The target is a phage baseplate protein from Vibrio, or possibly one domain of it: MIGVDPDTGRMLKGLSLALSQASRALATPLGTKEKDRNYGSQVPDTLGEPASPHGRMILINRIFRTFRNPNNGLQQLKAKKVTALIVGTGYHTSVKVEYKGSEYEVQV

The starting binder is a nanobody, numbered sequentially along its chain: QVQLQESGGGLVQAGGSLRLSCAASGNTSIIDLMGWYRQAPGKEREFVAGIHARLTIYADSVKGRFTISRDNAKNTVYLQMNSLKPEDTAVYYCAAISQRYDRSYWGQGTQVTVSS

A model of the two together, with the target as the first chain:
Amino acid sequence: MIGVDPDTGRMLKGLSLALSQASRALATPLGTKEKDRNYGSQVPDTLGEPASPHGRMILINRIFRTFRNPNNGLQQLKAKKVTALIVGTGYHTSVKVEYKGSEYEVQV
Amino acid sequence: QVQLQESGGGLVQAGGSLRLSCAASGNTSIIDLMGWYRQAPGKEREFVAGIHARLTIYADSVKGRFTISRDNAKNTVYLQMNSLKPEDTAVYYCAAISQRYDRSYWGQGTQVTVSS
């Protein structure tokens, strides 16, 4: 007996789509998408530099901007908190998001 | 086209740990997201954790206690469950999503029972 019904399948597909859209937007430098130059994020620019306290603050802001950019289509993932920790020369970054009334932690 | 096989469930004492595994076989190149749902008797199914590309995502109720990871060479995801509580008792289902084909794939589930 499987414990899956159509509503659970639809919810999982919706969350998967939202995560795919977030992943693509975060990884796509602004201005590089043909036919939509306002799509994407400035996050790749920050990650191309060694981690620093100043870079950490820029990264947090750029992640928020990515979720709030209407051209990215991420409105279903309401970003509530971004944290970034310096780990070696890079960052461990997470975003607390709300999706359809529930909270999740996304590690970037 | 995609088969999922779970393992690692069982009975464990509160405060203990278990590691669940989900091996994907078949046409695994079409999988975009793999993850875990759980369902306790008489309750609605709830999302537990998932992994998509570099992103991992957790339900708030398991954040900090559970860790999802992936071994791409084995097409296997793992759910390391630490600091287990009786409320974690449920059947845990592995799920995989293909956005290209608009399909979901599910395992048969594995029972996790956390005793006081």
């Amino acid at each position: 007996m499987i414990g899956v019904d159509p509503d659970t399948g639809r919810m999982l597909k919706g969350l998967s789509l939202a995560l795919s859209q977030a992943s693509r937007a975060l990884a796509t430098p602004l201005g590089t998408k043909e036919k939509d130059r306002n799509y994407g994020s400035q996050v790749p620019d920050t990650l191309g530099e060694p981690a620093s306290p100043h870079g950490r603050m820029i990264l947090i802001n750029r992640i928020f901007r990515t979720f709030r950019n209407p051209n990215n289509g991420l409105q279903q993932l309401k970003a509530k908190k971004v944290t970034a920790l310096i780990v070696g020369t890079g960052y461990h970054t997470s975003v607390k998001v709300e999706y359809k009334g529930s909270e999740y932690e996304v590690q970037v | 086209q995609v088969q999922l096989q779970e393992s690692g469930g069982g009975l464990v004492q509160a405060g203990g740990s278990l590691r669940l595994s989900c091996a994907a076989s078949g046409n695994t190149s079409i999988i975009d997201l793999m993850g875990w749902y759980r369902q306790a008797p008489g309750k609605e199914r709830e999302f537990v954790a998932g992994i998509h590309a570099r992103l991992t995502i957790y339900a708030d109720s398991v954040k900090g206690r559970f860790t999802i990871s992936r071994d791409n060479a084995k097409n296997t995801v793992y759910l390391q469950m630490n600091s287990l509580k009786p409320e974690d008792t449920a059947v845990y289902y592995c799920a995989a999503i293909s956005q290209r084909y608009d399909r979901s794939y599910w395992g048969q589930g594995t029972q996790v029972t956390v005793s006081s």

All structures and binding effects described here were predicted by computer rather than measured in a laboratory.

## Round 1: positions 52 and 56

H52S+T56L, both in the binder's CDR2, was predicted to be harmless. H52 had rested against the target's S20, whereas the smaller serine found no steady partner. Leucine at 56 kept the backbone hydrogen bond to target Q107 but lost threonine's additional one. Neither lost contact seemed essential here, and the starting design remained the running best.

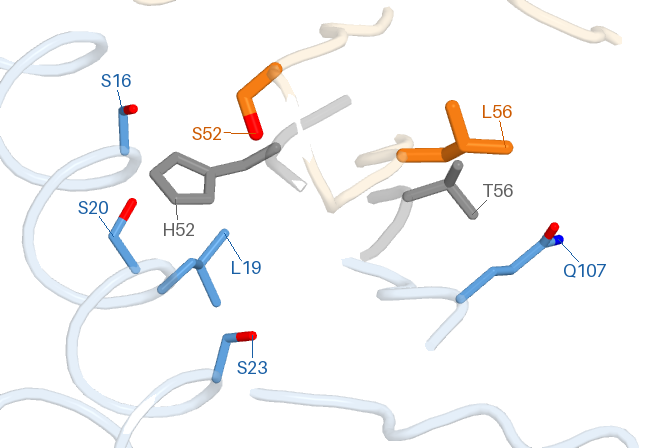
H52S+T56L near target S20 and Q107, with old side chains in gray, new ones in orange and target residues in blue. Each close-up shows one of several predicted models, with close polar atoms joined by dashes; the description keeps to bonds found in a majority of the models.

## Round 2: position 33

L33I, in CDR1, gave a large predicted loss. The binder's leucine had packed against S16 on a target helix, and the variant could not be placed reliably on the target. Isoleucine is equally hydrophobic but branches closer to the backbone, so shape may have been the problem.

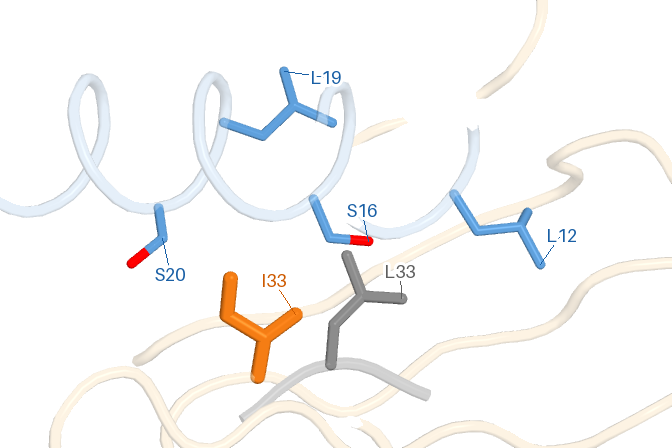
L33I beside target L12, S16, L19 and S20.

## Round 3: position 55

With L55R, in CDR2, predicted affinity decreased. The leucine had lain between the target's helix residue S23 and its V106 and V108. The arginine variant had no dependable modelled pose, but a long, charged side chain would plausibly suit this largely nonpolar patch poorly.

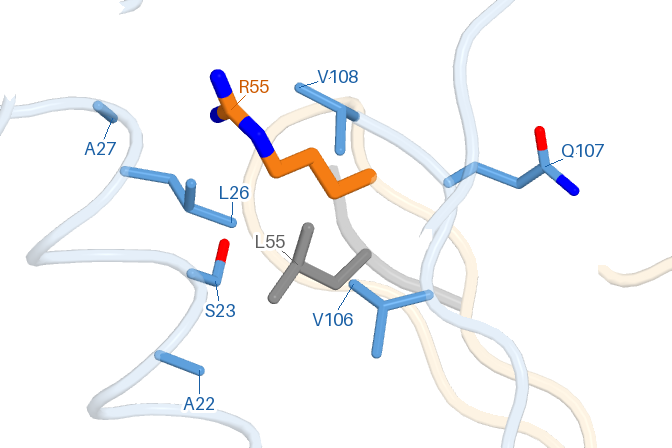
L55R among target S23, L26, V106 and V108.

## Round 4: position 55

L55D was expected to be a much weaker binder. Again the model settled on no clear binding arrangement. With both charges faring badly, the likely lesson was that the target's V106 and V108 favored a hydrophobic neighbor. Leucine stayed.

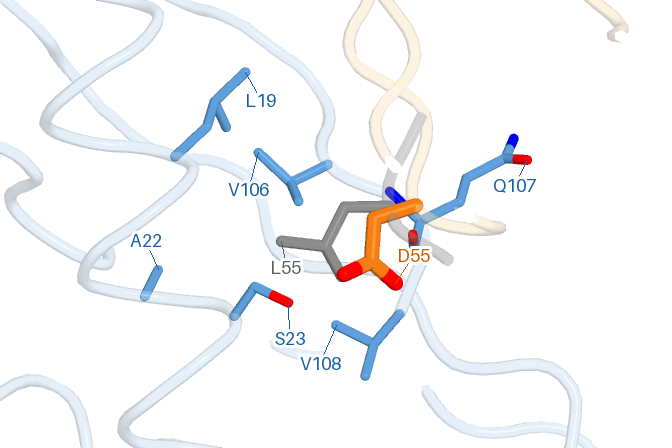
L55D, overlaid on the earlier design's pose, near target S23, V106 and V108.

## Round 5: positions 33 and 58

L33I+Y58N made a poorer predicted binder. In CDR2, Y58 had formed a backbone hydrogen bond with E105 on a target strand and leaned on target Q107. The variant's placement was uncertain, and since L33I had been unfavorable alone, the loss could not be pinned on removing the aromatic ring.

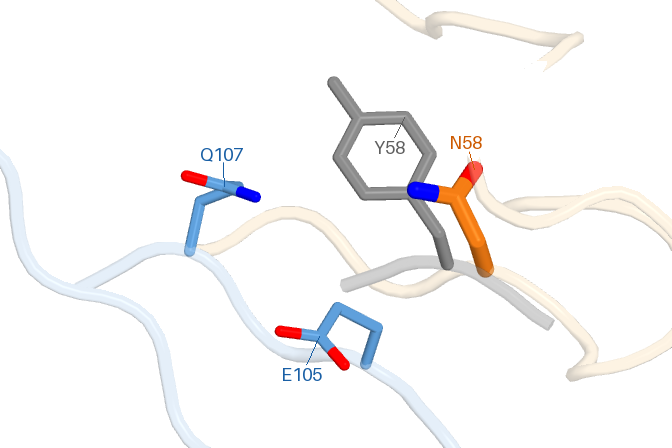
Y58N beside target E105 and Q107.

## Round 6: position 104

S104E, in CDR3, produced a large predicted gain and became the running best. The serine had made no lasting contact, while the glutamate just reached the target's G9 and K13. Elsewhere, binder F47, H52 and L55 picked up packing against target L12, S16 and A22, respectively. A negative charge near a lysine could have helped seat the binder, although such light direct contact did not fully explain the size of the gain.

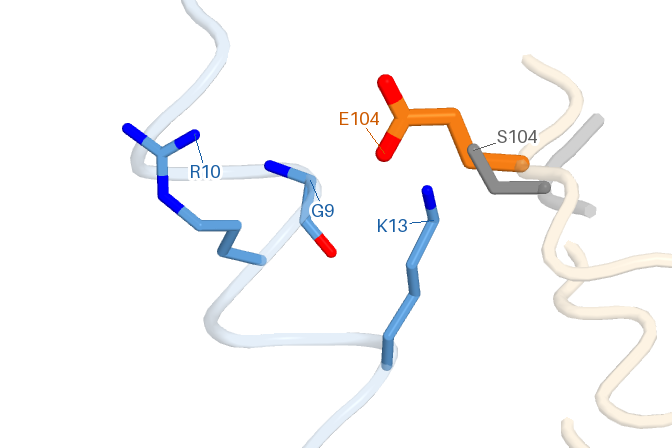
S104E near target G9, R10 and K13.

## Round 7: position 52

H52T was predicted to be harmful. In the running best, the histidine lay across target S16, L19 and S20. Threonine instead touched and hydrogen-bonded to S23, farther along that helix, and binder L55 lost its contact with target A22. In this setting, the new bond apparently did not repay the lost packing.

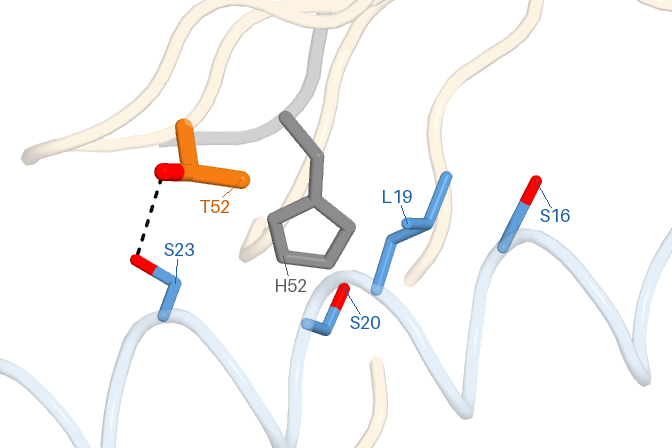
H52T along target S16, L19, S20 and S23.

## Round 8: position 102

D102E, in CDR3, lowered predicted affinity. The aspartate had held the target's K13 through a salt bridge, packing and a backbone hydrogen bond, whereas glutamate only grazed it. The charge was unchanged, so the extra length may have disturbed the loop's fit in this design.

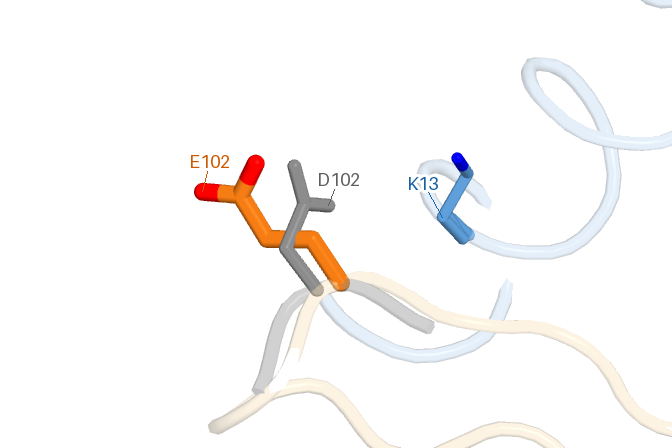
D102E beside target K13.

## Round 9: position 103

For R103Y, also in CDR3, the predicted loss was large. Arginine and tyrosine each made only glancing contact with target K13, and the distant binder T56 lost a hydrogen bond to target Q107. These small differences did not explain so large an effect.

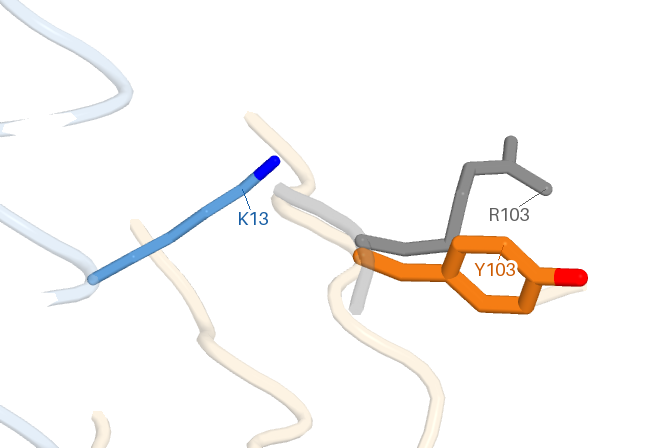
R103Y near target K13.

## Round 10: positions 52 and 55

H52L+L55H was a far poorer predicted binder. The pair swapped two CDR2 residues that together had covered target S16, L19, S20, A22, S23 and V108, and no trustworthy pose emerged. A more polar residue at 55 fitted the earlier losses there, but the two changes could not be judged separately.

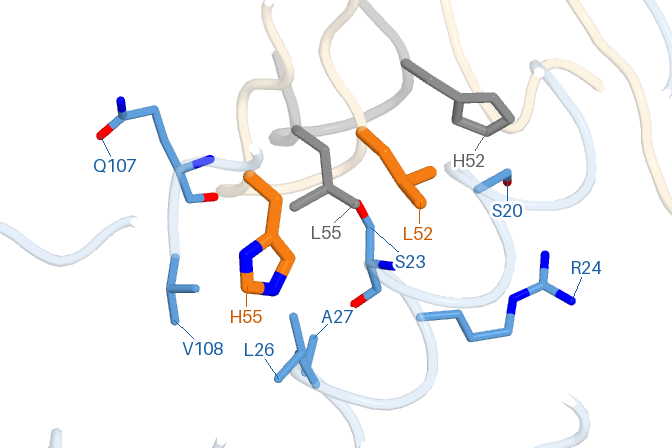
H52L+L55H near target S20, S23, L26 and V108.

## Round 11: position 97

I97T, in CDR3, increased predicted affinity. Threonine preserved isoleucine's packing against target L12, K13 and S16 and added a hydrogen bond to S16. Both side chains branch near the backbone, so threonine probably filled much the same space while giving the serine a polar partner. The running best now carried I97T+S104E.

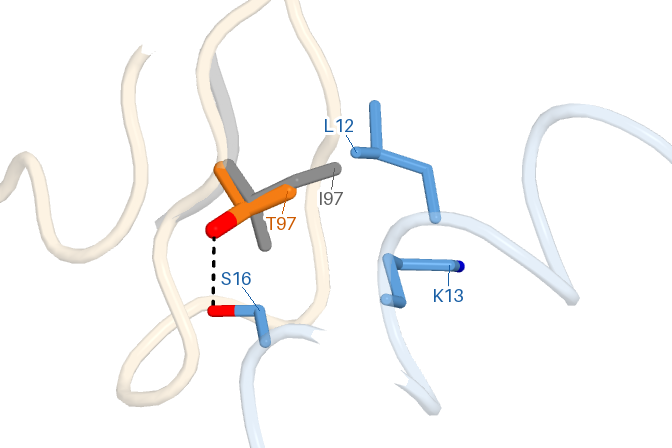
I97T against target L12, K13 and S16.

## Round 12: positions 57 and 97

I57V+T97Y resulted in a predicted loss. In CDR2, I57 had bridged the target's helix (L15, L19) and strand (Y104, V106), but the shorter valine reached only the strand. Tyrosine at 97 kept threonine's packing partners without the hydrogen bond to target S16, and binder E104 lost a salt bridge with target K13. Either change could have been responsible.

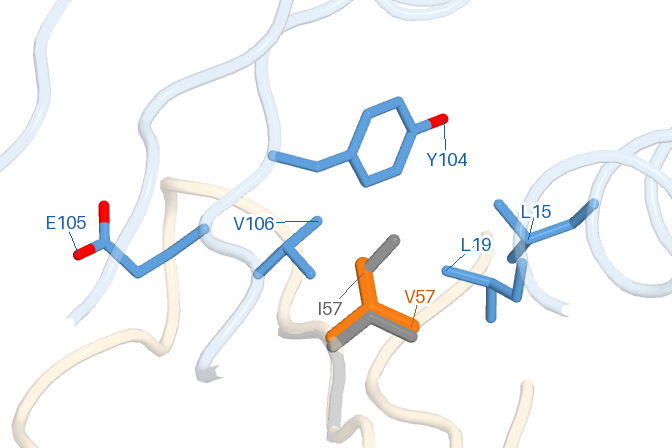
I57V among target L15, L19, Y104 and V106.

## Round 13: position 55

L55T sharply decreased predicted affinity. Leucine had touched target A22, S23 and V108, while threonine retained only S23, to which it hydrogen-bonded. Binder D32 gained a salt bridge with target R24, but packing was lost at target T8, L15 and L19. New polar contacts seemed a poor exchange for hydrophobic coverage, in keeping with the other replacements of L55.

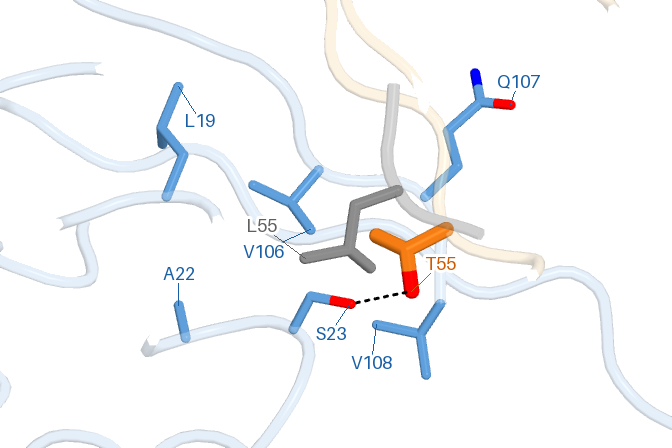
L55T near target A22, S23 and V108.

## Round 14: positions 32 and 95

D32N+A95L was predicted to be very harmful. Binder D32, in CDR1, had brushed target S16, and A95, in CDR3, had brushed target L12. Neither replacement made steady contact, and binder T97 slipped off target K13. Lost charge or added bulk might have altered the loops, but the contacts left the cause unclear.

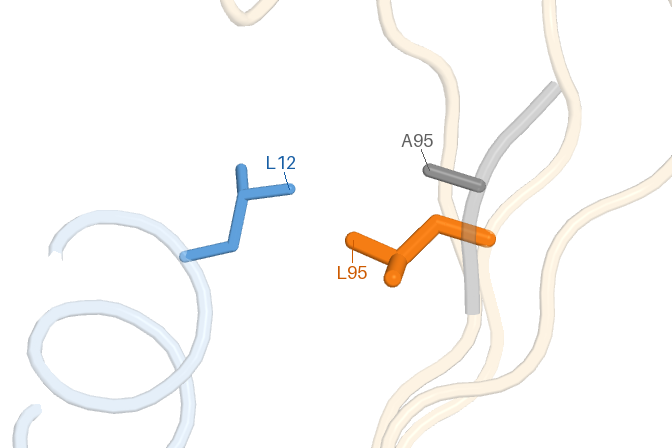
A95L near target L12.

## Round 15: positions 52 and 97

H52T+T97Y was expected to be a stronger binder and became the running best, retaining S104E. The binder shifted on the target. Residue 52 traded target L19 and S20 for packing and a hydrogen bond at S23, while the tyrosine lay along target K13, S16, L17 and S20. Binder D32 formed a salt bridge with target R24, and framework residues Y37 and Q39 hydrogen-bonded to target S16 and the G3 backbone, respectively.

Each change had appeared in an earlier losing variant. They may have complemented each other, with the smaller residue at 52 letting the ring take over the surface around target S20.

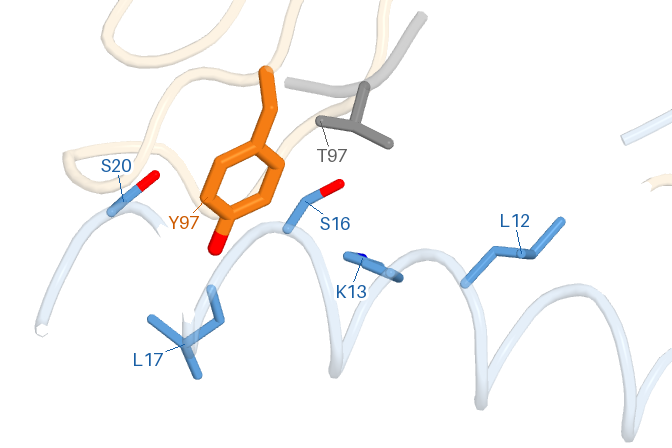
T97Y along target K13, S16, L17 and S20.

## Round 16: position 52

With T52V, the design became a poorer predicted binder. Valine resembles threonine in shape but lacks its hydroxyl, and it packed against target L19 and S20 instead of bonding to S23. The new polar contacts of binder D32, Y37 and Q39 also disappeared, suggesting that the hydroxyl helped hold the shifted arrangement.

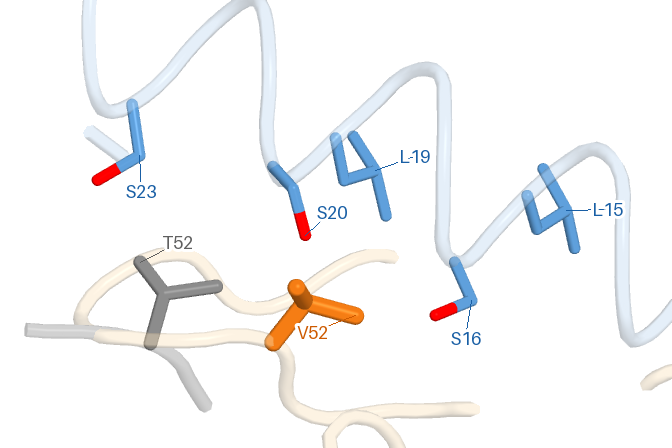
T52V near target L19, S20 and S23.

## Round 17: position 102

D102G left predicted affinity essentially unchanged, and the running best was kept. Glycine gave up the salt bridge and packing with target K13 but preserved the backbone hydrogen bond. In this arrangement, the side chain appeared dispensable.

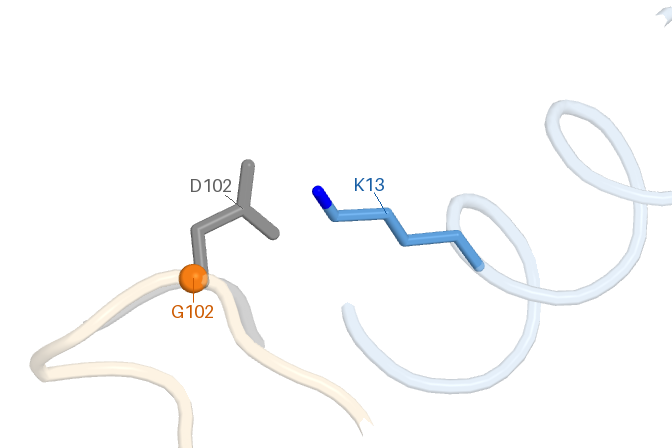
D102G beside target K13.

## Round 18: position 52

T52F brought a predicted loss. The ring spread over target S16, L19, S20 and S23, but it could not replace threonine's hydrogen bond to S23. The binder moved, and its D32, Y37 and Q39 lost the same polar contacts as with valine. Broader packing apparently did not make up for that network.

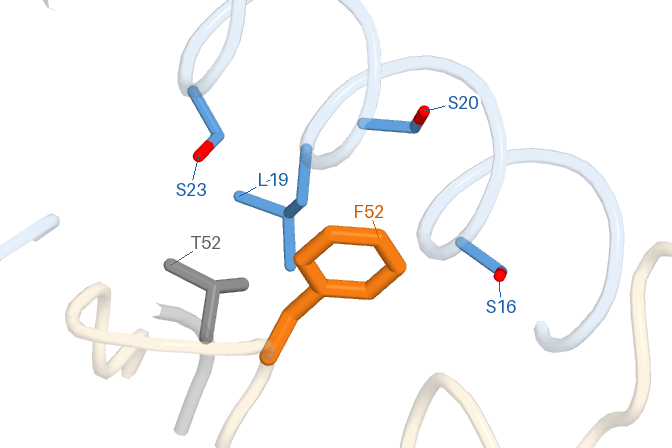
T52F across target S16, L19, S20 and S23.

## Round 19: position 102

D102E, now on the round 15 design, was predicted to be harmless and was not carried forward. Like glycine, glutamate lost the salt bridge with target K13 but kept the backbone hydrogen bond. That bond had been lost in round 8, which may explain why the same change had been costly then.

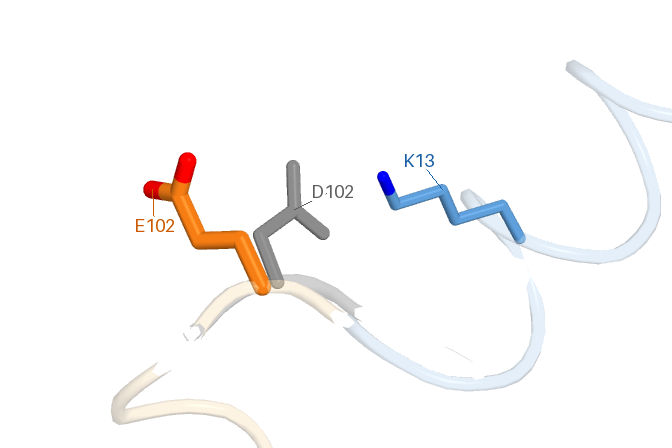
D102E next to target K13.

## The overall best design

The best design came from round 15. It differed from the start by H52T+I97Y+S104E and was a much better predicted binder, with a confidently modelled interface.

Its sequence: QVQLQESGGGLVQAGGSLRLSCAASGNTSIIDLMGWYRQAPGKEREFVAGITARLTIYADSVKGRFTISRDNAKNTVYLQMNSLKPEDTAVYYCAAYSQRYDREYWGQGTQVTVSS

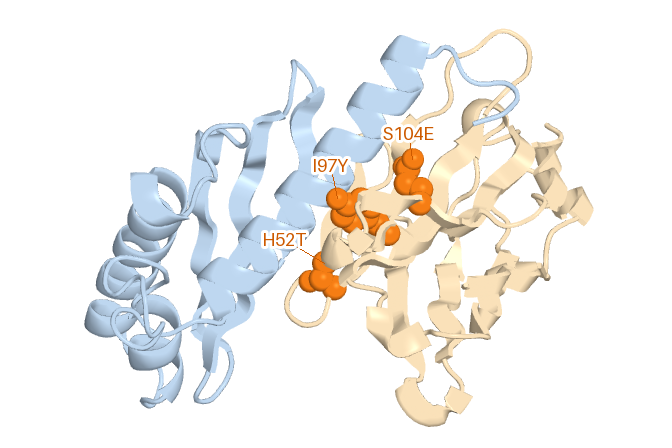
The final complex, with the target in pale blue, the binder in pale orange and the changed side chains as orange spheres.

## What this target wants from a binder

The predictions favored a binder spanning the target's helix and neighboring strand. Binder L55 covered target A22, S23, L26, V106 and V108, and every charged or polar replacement fared worse. Binder F47 and I57 added hydrophobic packing around target L19, while T56 and Y58 paired through their backbones with target Q107 and E105. These four supporting positions were never changed alone, so their ideal side chains remained open.

Along the helix, the favored combination was a small, hydroxyl-bearing threonine at binder position 52, bonded to target S23, with tyrosine at 97 covering target K13 to S20. Near K13, the predictions strongly preferred glutamate to serine at binder position 104. At 102, the backbone hydrogen bond seemed to matter more than the salt bridge.

The predictions argued against replacing the binder's L55, against valine or phenylalanine at 52 alongside Y97, and against L33I, R103Y and the pair D32N+A95L. They also favored judging positions 52 and 97 together, since threonine at 52 was a predicted loss in one setting and part of a predicted gain in another.